User: The target is a nitroreductase domain-containing protein from Bacteroidota, and the binder is a nanobody, each numbered sequentially along the chain shown.
Target sequence: MNFLELVKARYSARKYAGRSVEIEKLEYIMECVRLAPSAVNFQPWRFKIVTDEPTLKALQQCYKREWLATAPCIIVACTNHEESWHRRADNKDHADIDIAIAVEHLCLAATEQGLGTCWVCNFDASQCSTVLGLPEYIEPAVLIPVGYAEDEPVEKKRKMLNEILF
Starting nanobody: EVQLVESGGGQVETGGSLRLSCQASGSISSEDTVAWFRQRPGKEREFVATIWQERGTLTYGSSVKGRFTISRDNAKSTVYLQMNSLKPEDTAVYYCYASKFIYTSWGQGTQVTVSS

Modelled complex:
Amino acid sequence: MNFLELVKARYSARKYAGRSVEIEKLEYIMECVRLAPSAVNFQPWRFKIVTDEPTLKALQQCYKREWLATAPCIIVACTNHEESWHRRADNKDHADIDIAIAVEHLCLAATEQGLGTCWVCNFDASQCSTVLGLPEYIEPAVLIPVGYAEDEPVEKKRKMLNEILF
Amino acid sequence: EVQLVESGGGQVETGGSLRLSCQASGSISSEDTVAWFRQRPGKEREFVATIWQERGTLTYGSSVKGRFTISRDNAKSTVYLQMNSLKPEDTAVYYCYASKFIYTSWGQGTQVTVSS
Repeated sequence: MNFLELVKARYSARKYAGRSVEIEKLEYIMECVRLAPSAVNFQPWRFKIVTDEPTLKALQQCYKREWLATAPCIIVACTNHEESWHRRADNKDHADIDIAIAVEHLCLAATEQGLGTCWVCNFDASQCSTVLGLPEYIEPAVLIPVGYAEDEPVEKKRKMLNEILF
Repeated sequence: EVQLVESGGGQVETGGSLRLSCQASGSISSEDTVAWFRQRPGKEREFVATIWQERGTLTYGSSVKGRFTISRDNAKSTVYLQMNSLKPEDTAVYYCYASKFIYTSWGQGTQVTVSS
């Protein structure tokens, strides 16, 4: 699968088989995540891989949609605000940009391994921090269910190149 | 993956103290996150206290902060929870937890009962 084919294949899966994700696939995915670039190479991220049922159930309470409960694995992508780079001119914190780079490595690597993922951003981050016992400087940014998808990709409407170039 | 065995639970009066211990069958180190969780009657399992894997940052649930202290002795592969000023609301099964990378271990749980 070439890179363009991989980018076309990745979609937001919202129904997962109960089948466990193989450890070797998770290790491969996290190696791809580890190699992601970041501002000044500060790597202001931490990841929690959740596969145990009690924690999966508690994380489900942070999100309204029932389909999340079908996922056998949730990777919680977190920013570390003590480690992020801030742009000098305007003090912009780059943590959210950097985590987005790493998480897209995650999703593409998972797709290459025959797994589905979904970017879940509209969750109760405060409750998630409580569920995971996170220290104050670690902020959960994205929940990423990972598993064998049981739904079908839907054709997506993409803006044309002349709509995103100026 | 390590095996975890809790001990030190029991019955105590309101205002009393207990110390929970958690013995790991393998070595645990600063690379492991260790924690205590609890399941109160009719409730889901909830976070109590954590020693975070990086620099050993301690995090406590709001209902136990100031009253409970988590600690670890890596040489003995043991995690502790010192519980002071106990309240009836602290009645629960307490679970020891350890994680490293994708590996998660839970203990079997130990009952703590706080009488009025």
Nothing here is measured in a lab: the structures are computed, and each effect is called from how a structure prediction model scores the interface. For the first step, will T50S and R55Y, both in CDR2, let the binder engage the target more strongly?

Reply: No, the prediction is about as strong, so the starting design remains the baseline. The binder's Arg55 forms a salt bridge with the target's Glu82, and it hydrogen-bonds to and packs against Tyr137. Tyr55 gives up the salt bridge but still packs on Tyr137 and hydrogen-bonds to Glu83. Ser50 hydrogen-bonds to the backbone of Gly133, which Thr50 only grazes. The new contacts may roughly offset the lost charge pair.

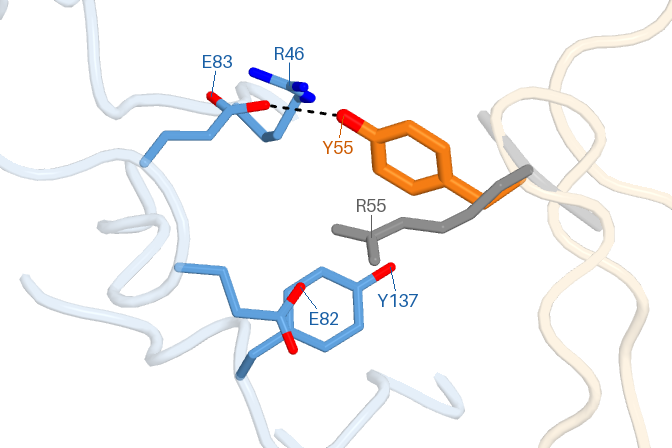
R55Y beside target residues Arg46, Glu82, Glu83 and Tyr137, with the old side chain gray, the new one orange and the target blue. In every panel, a dashed line is a polar contact in that particular model; the discussion ignores those that don't recur across predictions.

User: Does W52M in CDR2, made together with S99D in CDR3, improve binding, or is it a liability?

Reply: The pair is a predicted liability, plainly weaker, and the baseline stays put. Trp52 lies against the target's Leu134 and Pro135, while Ser99 hydrogen-bonds to Lys48. With both edits, the model no longer places the binder with confidence, so there are no new contacts to read. One likely factor is that methionine lacks the broad aromatic face tryptophan offers Leu134 and Pro135. Asp99 should suit a lysine by charge, so this result alone is no case against it.

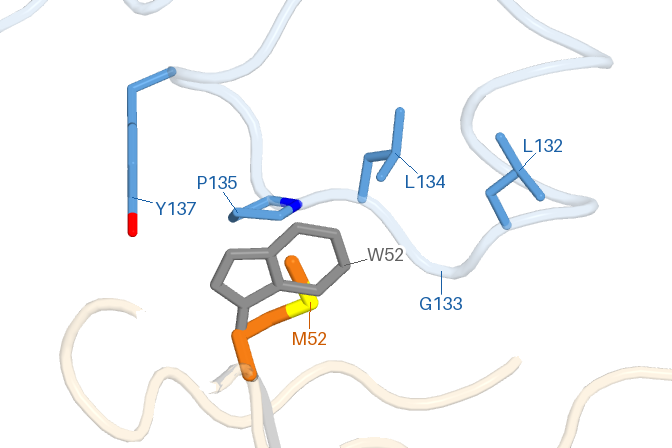
W52M beside target residues Leu132, Gly133, Leu134, Pro135 and Tyr137.

User: Does the variant with T57Y in CDR2 and Y97D in CDR3 hold on to the target more tightly?

Reply: Seemingly not; its predicted grip loosens by a large margin, and the baseline is unchanged. Thr57 packs on the target's Pro135 and hydrogen-bonds to Tyr137, and Tyr97 hydrogen-bonds to Lys48. Neither replacement gets a dependable placement. Tyrosine is much bulkier than threonine, so crowding at position 57 is possible, but the two edits can't be told apart here.

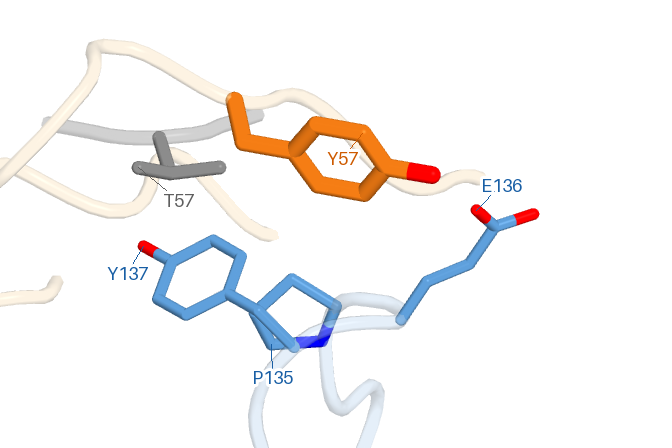
T57Y beside target residues Pro135, Glu136 and Tyr137.

User: Say whether F101V and I102T, neighbors in CDR3, raise binding.

Reply: They don't; together they lower it greatly in the prediction, and the baseline holds. In that baseline, Phe101 packs on the target's Glu27 and Met30, and Ile102 sits against Ile23 and Ile49. The edited loop has no reliable pose. Both edits trim greasy bulk, and threonine also brings a polar group to a pocket lined by two isoleucines, so lost hydrophobic contact is a reasonable inference.

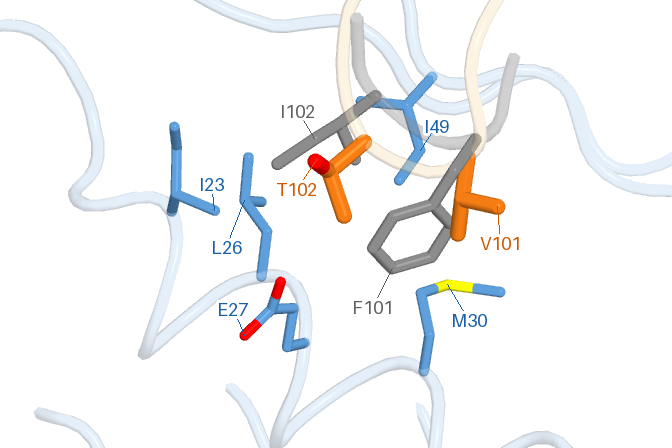
F101V and I102T beside target residues Ile23, Leu26, Glu27, Met30 and Ile49.

User: Will S99I and F101R, both in CDR3, let the binder engage the target more strongly?

Reply: No, far less strongly by the model's estimate, so the baseline is kept. Ser99 hydrogen-bonds to the target's Lys48, and Phe101 packs on Glu27 and Met30. Once both are changed, the binding pose becomes uncertain. Isoleucine has no polar side-chain group to offer Lys48, which may contribute. Arg101 could in principle attract Glu27, but no trustworthy contact shows it doing so.

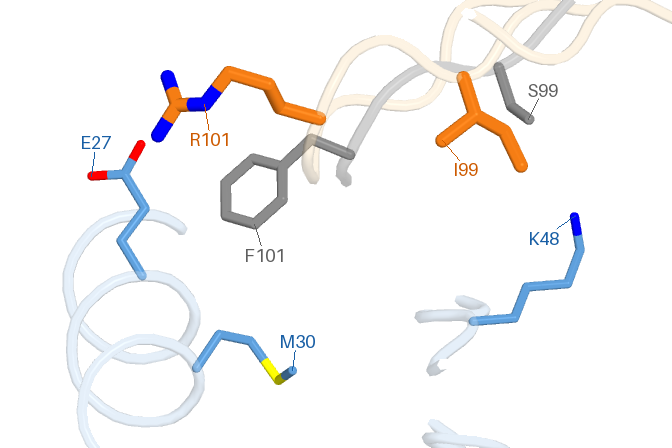
S99I and F101R beside target residues Glu27, Met30 and Lys48.

User: Does T50E in CDR2, paired with Y97Q in CDR3, improve binding, or is it a liability?

Reply: It's a liability in the prediction, and a large one; the baseline doesn't move. Thr50 only grazes the target's Gly133, while Tyr97 hydrogen-bonds to Lys48. The model can't settle on a pose for the double variant. Glutamate is larger than threonine and charged, which may fit poorly beside Gly133, but the lost contacts are too modest to explain so big a drop.

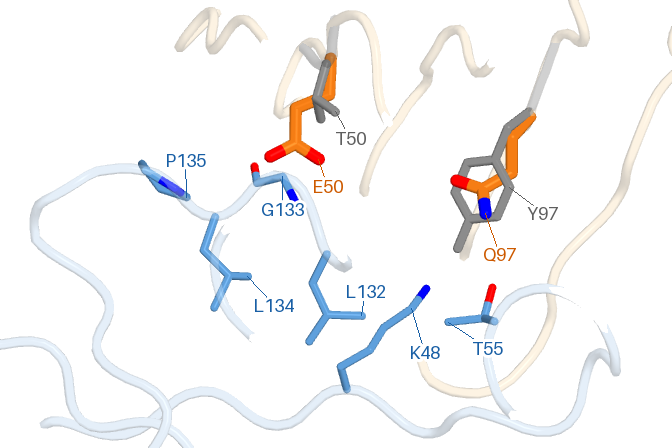
T50E and Y97Q, laid onto the earlier design's pose, beside target residues Lys48, Thr55, Leu132, Gly133, Leu134 and Pro135.

User: Does the variant with Y97K and F101Y, both in CDR3, hold on to the target more tightly?

Reply: Seemingly yes: it is predicted to bind better, and both edits enter the baseline. Lys97 hydrogen-bonds to the target's Thr55 instead of Lys48. Tyr101 still packs on Glu27 and now hydrogen-bonds to it, though the Met30 contact goes. The gain comes despite losses elsewhere, including Glu44's salt bridge with Lys57. Tyrosine keeps the aromatic ring while adding a hydroxyl that suits Glu27, a plausible benefit, but the pair was never split.

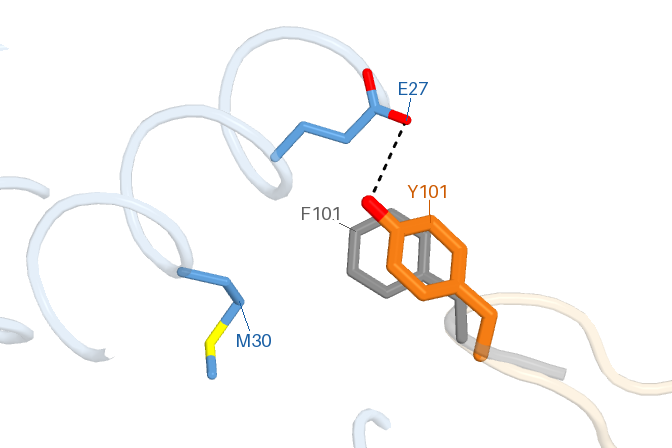
F101Y beside target residues Glu27 and Met30.

User: Say whether W52F in CDR2 and I102V in CDR3 raise binding.

Reply: They don't; predicted binding is flat, and the baseline keeps Trp52 and Ile102. Phe52 still packs on the target's Pro135 but loses Leu134. Val102 keeps both Ile23 and Ile49, and the binder's Glu44 regains its salt bridge with Lys57. Both edits are conservative, swapping one aromatic for another and one branched hydrophobic for another, which fits the small effect.

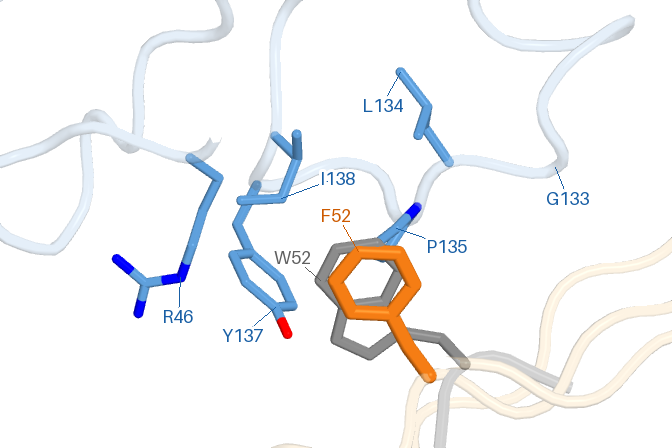
W52F beside target residues Arg46, Gly133, Leu134, Pro135, Tyr137 and Ile138.

User: Will E54Y and R55W, side by side in CDR2, let the binder engage the target more strongly?

Reply: No, much less strongly as modelled, and the baseline stands. Glu54 pairs with the target's Arg46, and Arg55 pairs with Glu82 while packing on Tyr137. The edits remove both charges, and the pose is lost. Since R55Y was tolerated in the first step, losing Glu54's negative charge opposite Arg46 is the stronger suspect, though Trp55 is untested by itself.

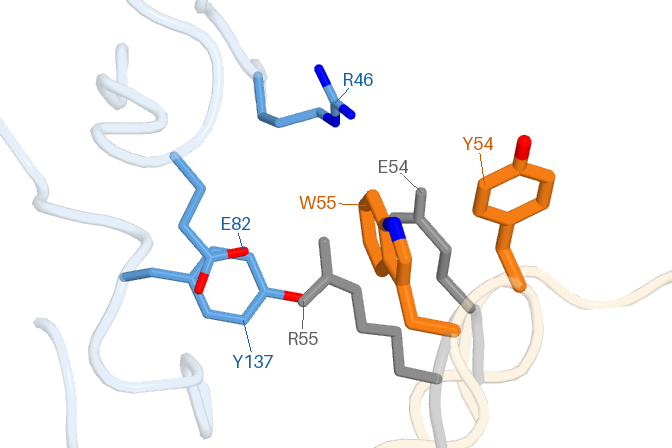
E54Y and R55W beside target residues Arg46, Glu82 and Tyr137.

User: Does W52Y in CDR2, combined with S99D in CDR3, improve binding, or is it a liability?

Reply: The combination improves predicted binding, and both edits join the baseline. Tyr52 stays packed on the target's Pro135, though not on Leu134. Asp99 turns Ser99's hydrogen bond with Lys48 into a salt bridge, a natural match of opposite charges. Glu44 also contacts Lys57 again. S99D failed earlier alongside W52M, so its partner seems to matter; here an aromatic ring remains at 52.

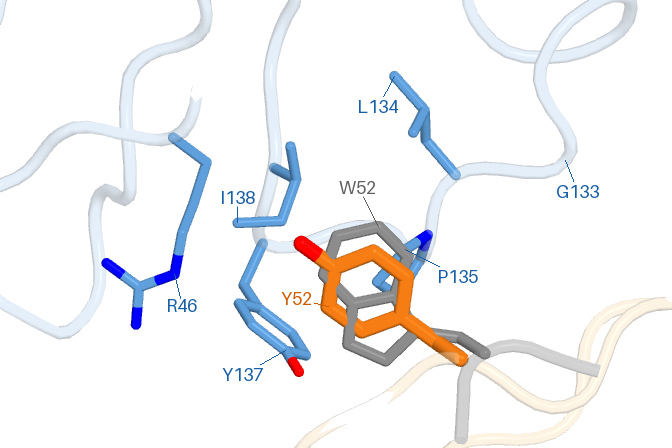
W52Y beside target residues Arg46, Gly133, Leu134, Pro135, Tyr137 and Ile138.

User: Does the variant with E54M in CDR2 and I102Y in CDR3 hold on to the target more tightly?

Reply: Seemingly not; its predicted grip loosens greatly, and the baseline is retained. Tyr102 actually touches more of the target: Ile23, Leu26, Glu27 and Ile49. But Met54 has no charge to pair with Arg46 and only skims Tyr137. Tyr101 loses its hydrogen bond to Glu27, Trp106 loses its own to Asp52, and Asp99 now sits near Asp52, like charge facing like. The lost charge pair is a likely contributor, and the extra packing doesn't make up for the damage.

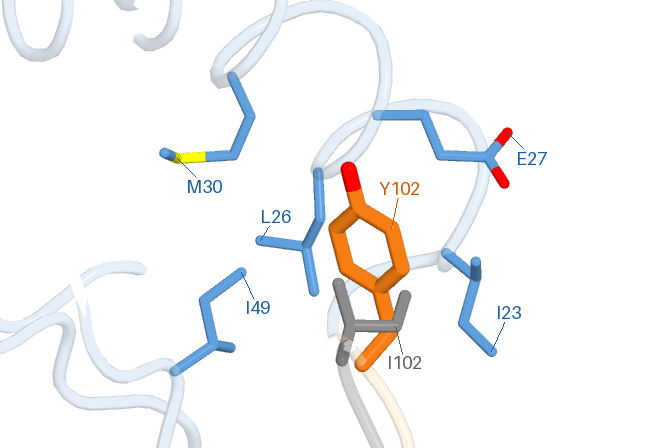
I102Y beside target residues Ile23, Leu26, Glu27, Met30 and Ile49.

User: Say whether Y52F and R55K, both in CDR2, raise binding.

Reply: They do, according to the prediction, and both become part of the baseline. Phe52 packs on the target's Pro135 and also on Ile138. Lys55 keeps the salt bridge with Glu82 but gives up Arg55's contacts with Tyr137. Nearby, Thr50 hydrogen-bonds to the backbone of Gly133, and Thr57 to Tyr137. A purely hydrophobic ring plausibly suits Pro135 and Ile138, while lysine preserves the positive charge; how much each edit adds is unknown.

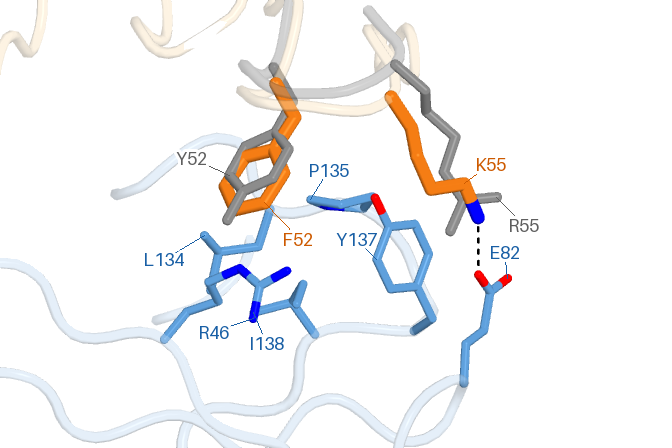
Y52F and R55K beside target residues Arg46, Glu82, Leu134, Pro135, Tyr137 and Ile138.

User: Will F52I in CDR2 and Y101R in CDR3 let the binder engage the target more strongly?

Reply: No, far less strongly in the model, so the baseline keeps Phe52 and Tyr101. Ile52 holds Pro135 but loses Ile138. Arg101 finds no steady partner, so both the packing and the hydrogen bond at the target's Glu27 disappear. Thr50 and Thr57 lose hydrogen bonds too. Neither new side chain is aromatic, which may be the common weakness, even though Lys55 and Thr59 gain some packing.

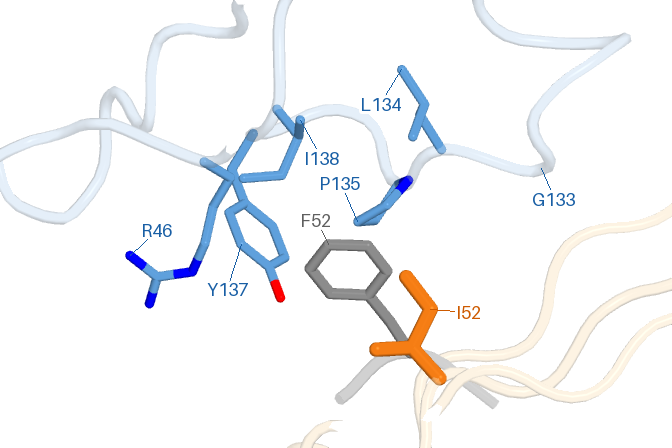
F52I beside target residues Arg46, Gly133, Leu134, Pro135, Tyr137 and Ile138.

User: Does F52W in CDR2, made with K97D in CDR3, improve binding, or is it a liability?

Reply: It's a liability by prediction, a large one, and the baseline remains. Phe52 packs on the target's Pro135 and Ile138, whereas Lys97 makes only light contact with Thr55. The variant has no dependable pose. Trp52 served in the starting design, so tryptophan isn't inherently excluded there. The charge reversal at 97 is the likelier problem, but the contacts don't explain the size of the loss.

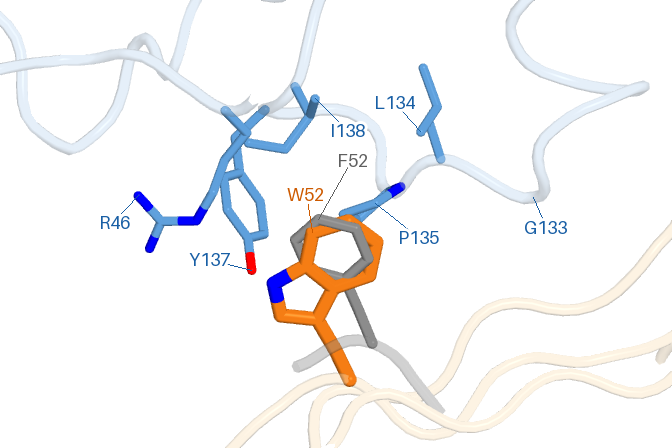
F52W beside target residues Arg46, Gly133, Leu134, Pro135, Tyr137 and Ile138.

User: Does the variant with T59I in CDR2 and Y101R in CDR3 hold on to the target more tightly?

Reply: Seemingly not; its predicted grip loosens greatly, and the baseline is unchanged. Ile59 packs more firmly than Thr59 on the target's Gly133, Leu134 and Pro135. Arg101, however, again fails to make lasting contact, forfeiting Tyr101's packing and hydrogen bond at Glu27. The hydrogen bonds from Thr50 and Thr57 vanish as well. Losing the aromatic ring at 101 probably outweighs the added grease at 59.

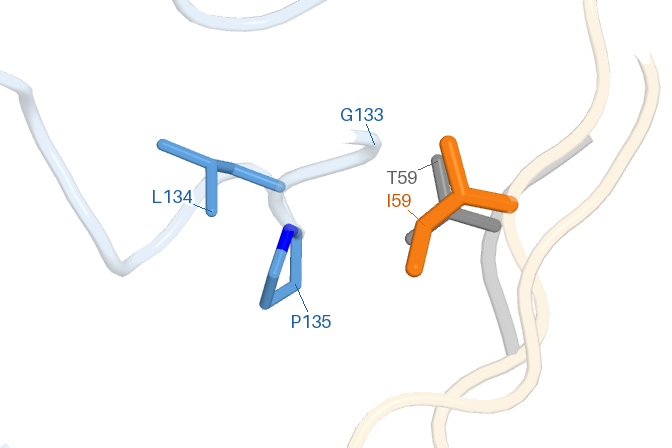
T59I beside target residues Gly133, Leu134 and Pro135.

User: Which design comes out on top, and what does this target want from a binder?

Reply: The best is the baseline set by Y52F and R55K, predicted to bind far better than the start. It carries W52F, R55K, Y97K, S99D and F101Y relative to the starting nanobody.
Final nanobody: EVQLVESGGGQVETGGSLRLSCQASGSISSEDTVAWFRQRPGKEREFVATIFQEKGTLTYGSSVKGRFTISRDNAKSTVYLQMNSLKPEDTAVYYCKADKYIYTSWGQGTQVTVSS

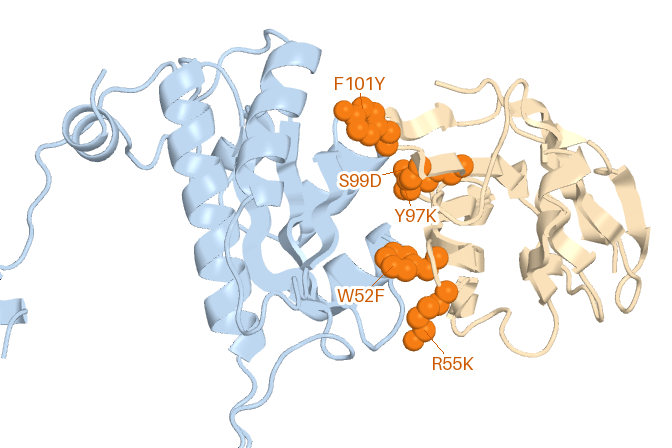
The whole final complex, with the target pale blue, the binder pale orange and the side chains that differ from the start as orange spheres.

The predictions favor an aromatic side chain at 101, where tyrosine can both pack on and hydrogen-bond to the target's Glu27; valine and arginine appear only in losing pairs. Next door, 102 favors a branched hydrophobic, isoleucine or valine, against Ile23 and Ile49. Threonine and tyrosine there both came with large losses, though never alone.

At 52, an aromatic ring suits the patch around Pro135 and Ile138, with phenylalanine in the best design; methionine and isoleucine appear only in losing pairs. Charge matching matters alongside it: keep Glu54 opposite Arg46, and preferably a positive residue at 55 opposite Glu82, although tyrosine was tolerated there. Aspartate at 99 suits Lys48, provided the rest of the interface holds.

Lysine at 97 belongs to the best design, while aspartate and glutamine there accompanied large losses. Small, polar threonines at 50 and 57 serve Gly133 and Tyr137; glutamate at 50 and tyrosine at 57 look risky. Because every step changed two positions, these are leanings to test, not settled rules.